Q: What surface of the target does this binder cover?

A: The target is a bacterial ribulose-phosphate 3-epimerase. The binder, a 67-residue miniprotein with three helices, lies across a largely hydrophobic patch of helices and loops and reaches into a neighboring pocket lined with aspartates and methionines.

Q: Here are the starting sequences.

Target: MTKKLAPSILDVDFTCLERELRKIESGGADLLHLDIMDGNFVPNISFGPRIVESIKSITSLPLEVHLMVERPENHIKSFINAGGDIIIVHYETSKHLDRLIQNINEAGVKSGIALNPATTLSVIEYLINKIDILLLMTVNPGFGGQKFIPEMITKIEKARKIIDNQKKSISLEVDGGINLDNISKLIKAGAEIIVAGQIISKSANPEMTIKKIKNILN

Binder: MENLTPEERRKYELAKEWLRQLAKFNRDMDPKLSPREILERIAEIRKSLGGATFSSEELRAVIAEGR

Predicted structure:
């Protein structure tokens, strides 16, 4: 089973974005993870489709668009058109999740469902065979850092078993509190795609940090 | 709210302003801007805030607290 590393794009210095992307690519990253968010302080999306399109124009890495927005149905087409290669929507923000997944699949791009830490795996029972990626969030957000939630190891193990029982190939992805000390445990539990945030942004040498992570992944 | 240090509080406020200015740029963006010009404008916004950088975790936290 090939294991993959997905650095978060927002963690890089946009002043030298093209140079930072070359380091990420040379380190052996497999895809880029783009967090798309809205909220009360930003009443509309801050990282919109044209910014994603601009990033697409300067990298050959697949773009994974993580839609953390209130009304994901309003955004799927525009992010696909911007060059999103993978579109991930949250169960918790989607009223008609099966329709959203069908729309992504019909557009010819990969689809995924993200679950927050407290959301039980049972919610995807009838959709798991229709997606390409199951993303498990392993922290809740909080300023000043959030730590990996150890109870998520059991959830990852359960998700691995569910996925292994499907006829379709589905990748298990994890995001939140990932560091050099927990990556091996996450892979042993059944994770296949690791989203790397602060471990990259706080690194003095992103390329070597990515190579180190890739060595742990094999 | 977490027990933020004064430096963390200042960085939190800068992250809020960064996200506000990005959202304004995204809303008001000249449709004729090239991809390179878009990325240059983002870099200019960051420079106007003293060059501060933010992790995706920090930005997620700002968004979550604003909801």
């Amino acid at each position: 089973m090939t294991k993959k590393l997905a650095p978060s794009i927002l963690d890089v210095d946009f002043t030298c974005l093209e140079r930072e992307l070359r380091k990420i690519e040379s380190g052996g990253a497999d895809l880029l993870h783009l967090d798309i968010m809205d909220g009360n302080f930003v009443p509309n999306i801050s990282f919109g489709p044209r910014i994603v399109e601009s990033i697409k124009s300067i990298t050959s890495l697949p773009l994974e668009v993580h839609l953390m927005v209130e009304r994901p149905e309003n955004h799927i087409k525009s992010f696909i058109n911007a060059g999103g290669d993978i579109i991930i929507v949250h169960y918790e923000t989607s009223k008609h999740l099966d329709r959203l997944i069908q729309n992504i699949n019909e557009a010819g791009v990969k689809s995924g469902i993200a679950l927050n830490p407290a959301t039980t795996l049972s919610v995807i029972e009838y959709l798991i065979n229709k997606i390409d990626i199951l993303l498990l969030m392993t922290v809740n957000p909080g300023f000043g850092g959030q730590k990996f939630i150890p109870e998520m190891i059991t959830k990852i193990e359960k998700a691995r078993k569910i996925i292994d029982n499907q006829k379709k190939s589905i990748s298990l992805e994890v995001d939140g509190g990932i560091n050099l000390d927990n990556i091996s445990k996450l892979i042993k539990a059944g994770a296949e795609i690791i989203v790397a945030g602060q471990i990259i942004s706080k690194s003095a040498n992103p390329e070597m940090t990515i190579k180190k992570i890739k060595n742990i992944l094999n | 709210m977490e027990n933020l240090t004064p430096e963390e509080r200042r960085k939190y406020e800068l992250a809020k302003e960064w996200l506000r200015q990005l959202a304004k740029f995204n809303r008001d963006m000249d449709p004729k801007l090239s991809p390179r010009e878009i990325l240059e404008r983002i870099a200019e916004i960051r420079k106007s805030l003293g060059g501060a950088t933010f992790s995706s975790e920090e930005l997620r936290a700002v968004i979550a607290e604003g909801r």

What kind of evidence is there?

A: Nothing here is measured in an assay; the structures and all effects on binding are computed predictions.

Q: Each step builds on the running best, initially the starting design. What does E58P, in the binder's third helix, do?

A: It brings a large predicted loss and is dropped. Binder E58 rests against target F143, whereas the proline variant cannot be placed reliably on the target. Proline lacks a backbone amide hydrogen and probably disturbs the helix.

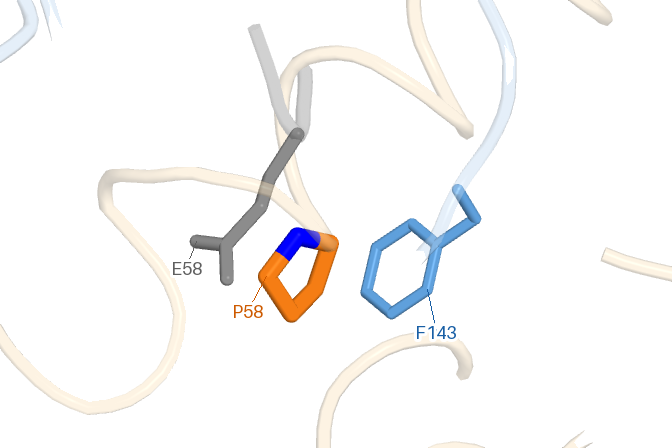
E58P is laid onto the earlier pose near target F143, with the old side chain gray, the new one orange and the target blue. Only one of the repeated predictions is pictured each time, with dashes for its possible hydrogen bonds; the text goes by what most predictions agree on, which may be fewer bonds.

Q: What about L33F, in the loop between the binder's first two helices?

A: Predicted binding is essentially unchanged, so leucine stays. Either residue hydrogen-bonds to target R50 through its backbone, which may explain why the side chain makes little difference.

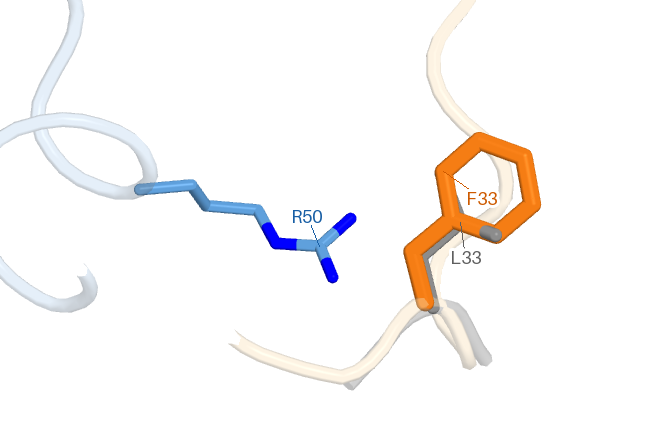
L33F is shown beside target R50.

Q: The next step pairs N26D, in the first helix, with R67E, at the binder's C-terminus. How does it fare?

A: The pair is predicted to bind more tightly and becomes the running best. Binder N26 hydrogen-bonds to the backbone of target I45; D26 instead bonds to the backbone of G48 and lies against F47 and I51. Binder R67 forms salt bridges with target D38 and E70 and hydrogen bonds to the backbone of D38 and M68, all of which E67 gives up, merely grazing N40. Elsewhere, binder R20, K47 and T53 gain contacts with target F41, T15 and D13, respectively. A carboxylate is a good partner for a backbone amide, so D26 may be helping, but neither substitution is tested alone.

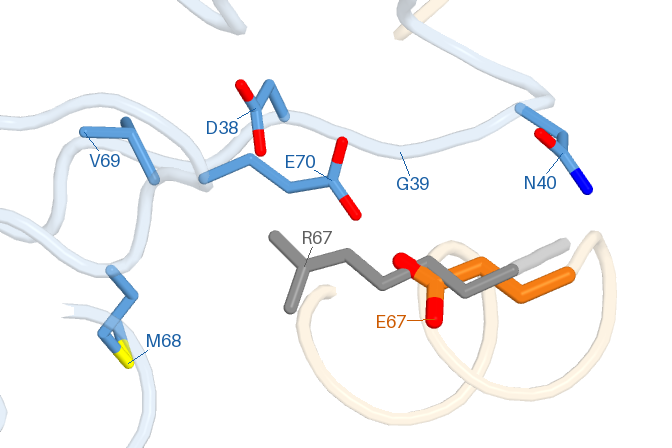
R67E is shown with target D38, N40, M68 and E70.

Q: And S56T, at the start of the binder's third helix?

A: Predicted binding is reduced, and serine is kept. Binder S56 hydrogen-bonds to target S8 and D11. Threonine preserves those bonds and adds contact with target D35, so its extra methyl group may crowd a small polar site.

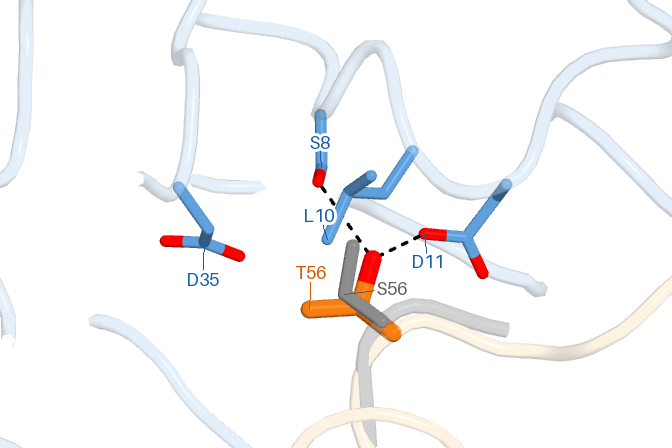
S56T is shown among target S8, L10, D11 and D35.

Q: What happens with R60V, one turn along that helix?

A: The calculation strongly disfavors it, so arginine stays. Binder R60 runs past target M37 and M68 to form salt bridges with D35 and D175. Valine still touches both methionines and adds target P141, but the salt bridges disappear, as does a hydrogen bond from binder S56 to target D11. Hydrophobic contact apparently cannot replace a positive charge in this acidic pocket.

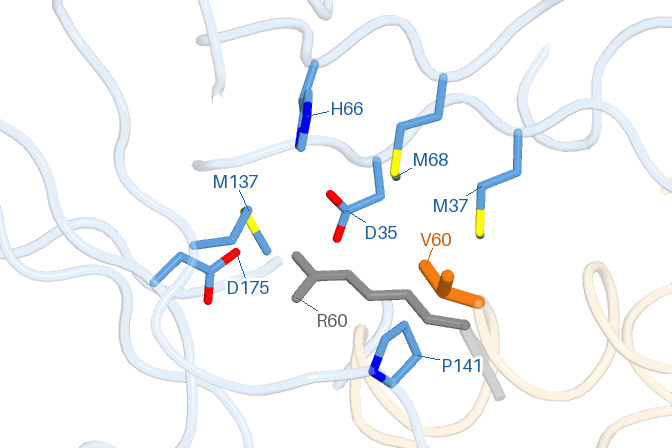
R60V is shown with target D35, M37, M68, P141 and D175.

Q: How about L39M, in the binder's second helix, together with E67D at its end?

A: This variant is predicted to bind far more weakly and is set aside. Binder L39 sits against target S54 and I58, while methionine shifts to L17. Binder I38 also loses target R50 and I51, and binder D26 loses I51. Position 67 hardly reaches the target with either acid. Disturbed packing around the second helix is plausible, though the two effects cannot be separated.

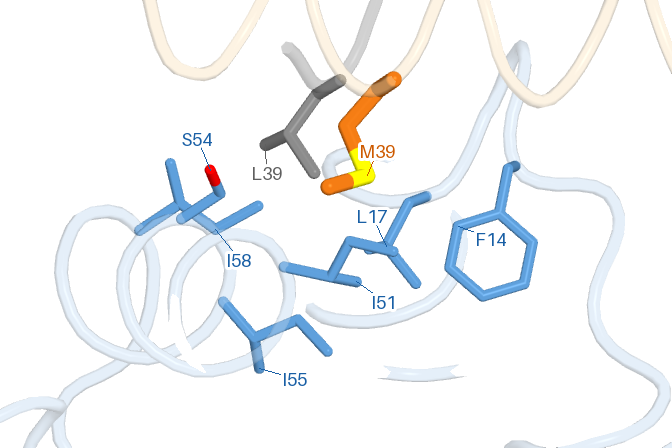
L39M is shown with target L17, I51, S54 and I58.

Q: Back at binder position 56, what does S56L do?

A: It gives a predicted loss, and serine again stays. Leucine keeps the backbone hydrogen bond to target D11 and touches S8, D11 and D35, but has no hydroxyl for the side-chain bonds. Taken with threonine, this suggests a site suited to something both small and polar.

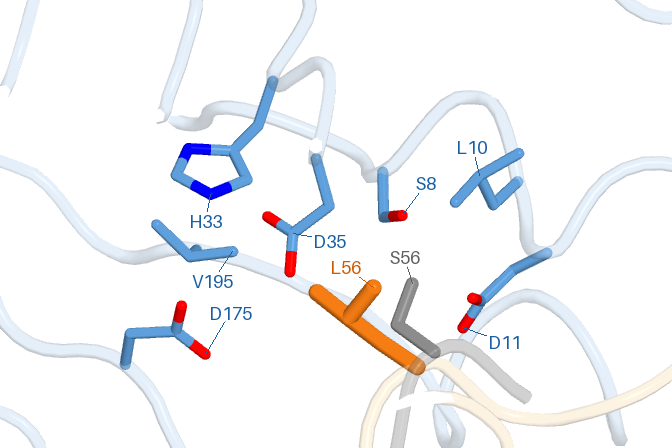
S56L is shown among target S8, D11, H33 and D35.

Q: What comes of L22P, in the binder's first helix?

A: Predicted binding falls sharply, so it is rejected. Binder L22 leans on target F47, and with proline no dependable arrangement of the complex emerges. The substitution probably removes a well-fitting hydrophobic side chain and distorts the helix as well.

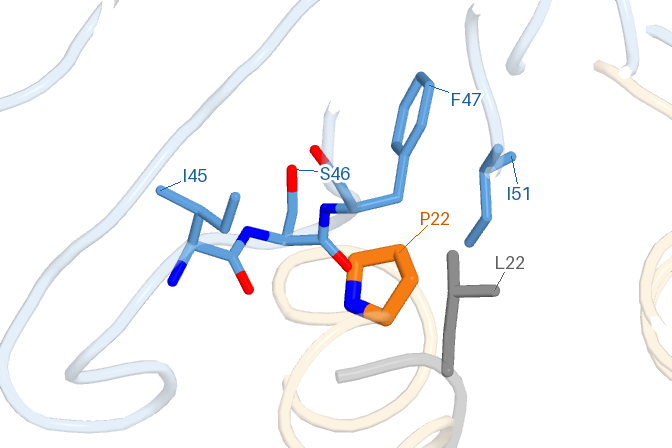
L22P is laid onto the earlier pose near target I45, S46, F47 and I51.

Q: And R27E, further along the same helix?

A: It is disfavored by the calculation and not kept. Binder R27 only brushes target N44, whereas glutamate hydrogen-bonds to it. Meanwhile, binder T53 loses target D13 and binder A64 loses target P141. Those losses may outweigh the new bond, but the local contacts do not explain the result.

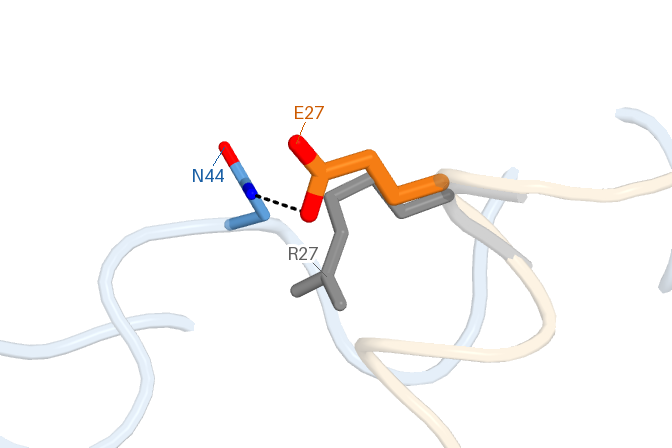
R27E is shown beside target N44.

Q: What about W18V in the first helix combined with R36H in the second?

A: Together they cause a large predicted loss, and neither is retained. Binder position 18 has no consistent target contact here with either residue, and position 36 makes only glancing ones, to target E18 before and to E18 and I58 afterward. Binder L4, I38 and K47 lose contacts with target F143, S54 and T15, respectively. Removing a bulky tryptophan might unsettle the binder's own fold, but the cause remains unclear.

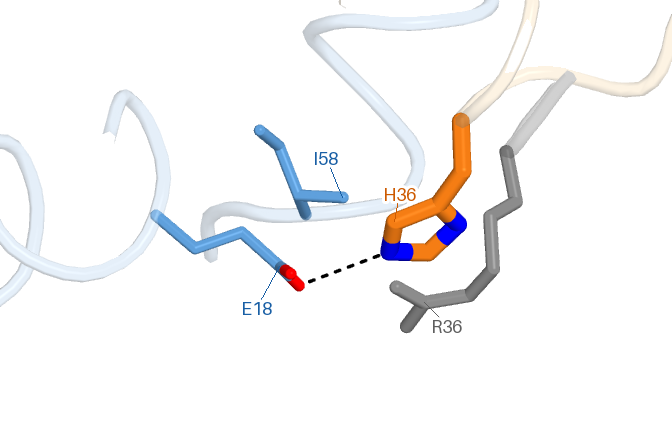
R36H is shown with target E18 and I58.

Q: How does T53R, in the loop before the binder's third helix, turn out?

A: Predicted binding is improved, making this the running best. Binder T53 touches target D13. Arginine keeps that contact, reaches target S201 and hydrogen-bonds to the backbone of D11, while binder E57 gains a hydrogen bond to the backbone of target Q198. A long, positive hydrogen-bond donor seems well matched to this acidic rim.

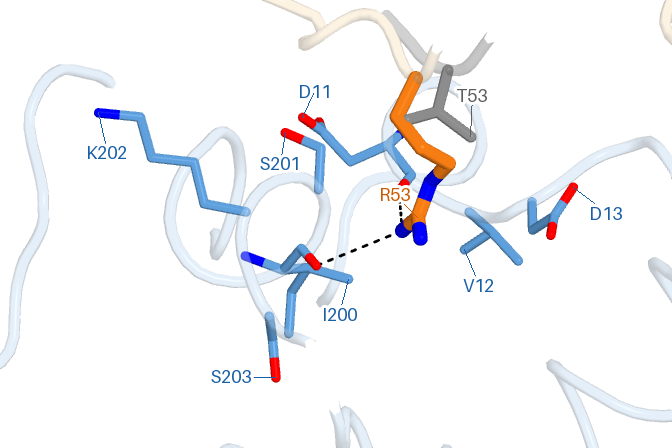
T53R is shown with target D11, D13 and S201.

Q: The next step combines M29Y, in the loop after the first helix, with L39W. What is the result?

A: The combination is strongly disfavored by the calculation and is dropped. Binder M29 contacts target R50 and I51, while tyrosine keeps only R50. Binder W39 retains target S54 and I58, adds F14 and L17, and hydrogen-bonds to S54. However, binder D26 loses both target F47 and its bond to the G48 backbone. The larger rings may displace neighboring contacts, though neither can be blamed individually.

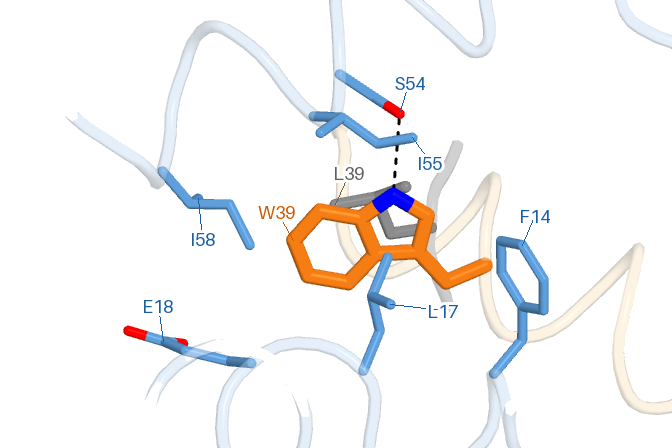
L39W is shown with target F14, L17, S54 and I58.

Q: What does M29R do on its own?

A: It is predicted to bind much more weakly, so methionine remains. In place of binder M29's contacts with target R50 and I51, there is no trustworthy bound structure to inspect. A positive charge beside R50 could be repelled, and both replacements at this position are consistent with a preference for a flexible, nonpolar side chain.

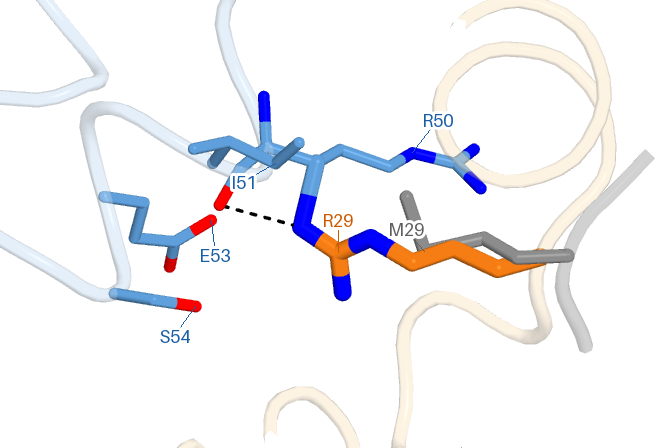
M29R is shown with target R50, I51, E53 and S54.

Q: And L19I in the first helix, with P31I in the following loop?

A: Predicted binding is greatly reduced, and both are discarded. Binder L19 lightly touches target V42 and S46, and the backbone of binder P31 hydrogen-bonds to target R50. The variant's placement is too uncertain to assign contacts. Beta branching may strain the helix, or losing proline may loosen the loop; this step cannot distinguish them.

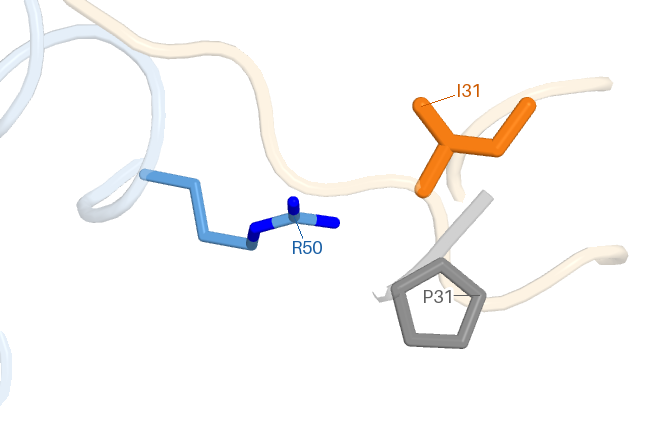
P31I is laid onto the earlier pose beside target R50.

Q: What about L4V, near the binder's N-terminus?

A: The calculation finds about the same binding, so leucine is retained. Binder L4 lies against target F143, which the shorter valine scarcely reaches, and binder K11 loses its contact with that ring too. These particular contacts appear dispensable, perhaps because other binder residues also surround F143.

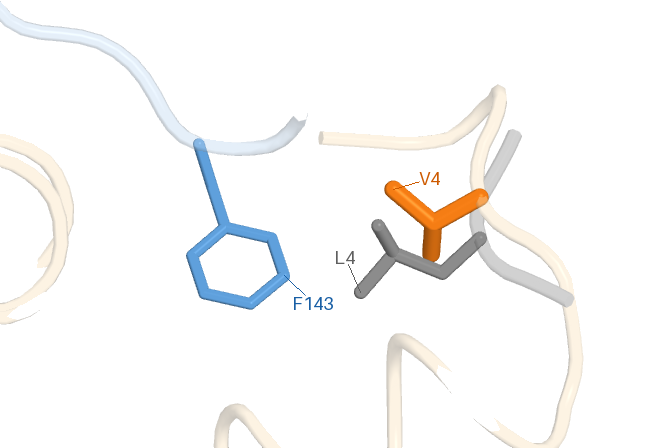
L4V is shown beside target F143.

Q: How does L22Y fare in the first helix?

A: It produces a large predicted loss and is not adopted. Binder L22 meets target F47, but the tyrosine variant has no convincing bound position. Since tyrosine can sit in a helix, this and the proline result suggest that leucine's size and nonpolar shape matter here.

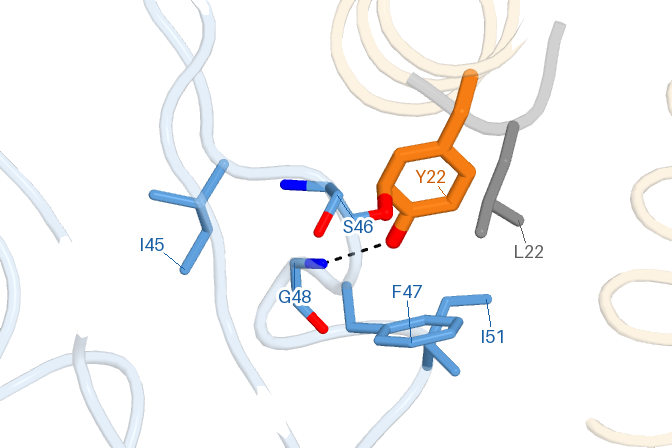
L22Y is shown with target I45, S46, F47, G48 and I51.

Q: And E58D, in the third helix?

A: It is predicted to bind more weakly, so glutamate stays. Both residues contact target F143, and binder R53 even gains a hydrogen bond to the backbone of target S201, so the contacts offer no explanation. Aspartate supports helices less well than glutamate, and proline generally less still, which would fit both results at this position.

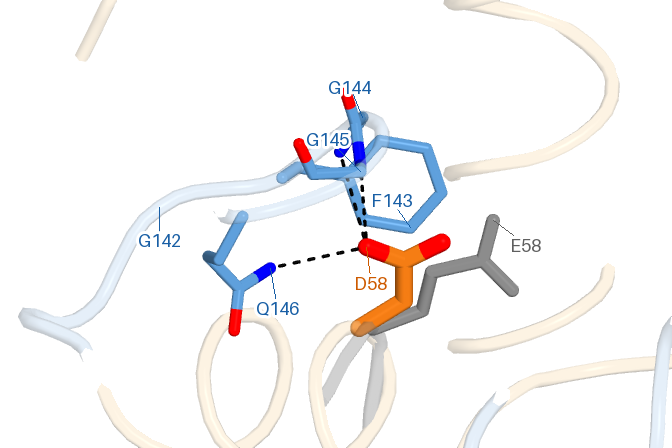
E58D is shown with target G142, F143, G144, G145 and Q146.

Q: Which design is best overall?

A: The one carrying N26D, T53R and R67E. It is predicted to bind far more tightly than the starting design, and its interface is modelled with confidence.

Its sequence is: MENLTPEERRKYELAKEWLRQLAKFDRDMDPKLSPREILERIAEIRKSLGGARFSSEELRAVIAEGE

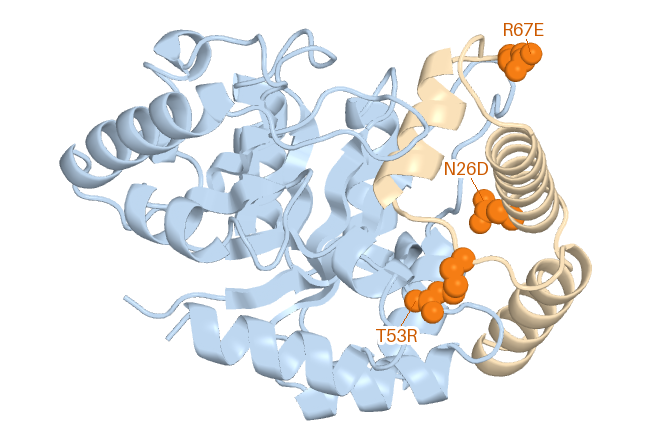
The final complex is shown with the target pale blue, the binder pale orange and the side chains changed by N26D, T53R and R67E as orange spheres.

Q: What does this target want from a binder?

A: The predictions favor long, positive side chains at two acidic sites: binder R60 reaching target D35 and D175, and binder R53 beside target D11 and D13. Nearby, they favor a small hydrogen-bonding serine at binder position 56 and a helix-friendly glutamate at 58.

On the hydrophobic patch, they favor medium-sized nonpolar residues, with binder L22 on target F47 and binder M29 on target R50 and I51. Binder L39 against target S54 and I58, and binder D26 at the backbone of target G48, also look suitable, though that evidence comes only from paired substitutions. Binder positions 4 and 33 tolerate the hydrophobic replacements tried.

The predictions argue against proline in these helices, added bulk at 22 or 56, a positive charge at 29, and losing the charge at 60. An extra contact is not enough by itself, since several variants gain one and are still predicted to bind more weakly.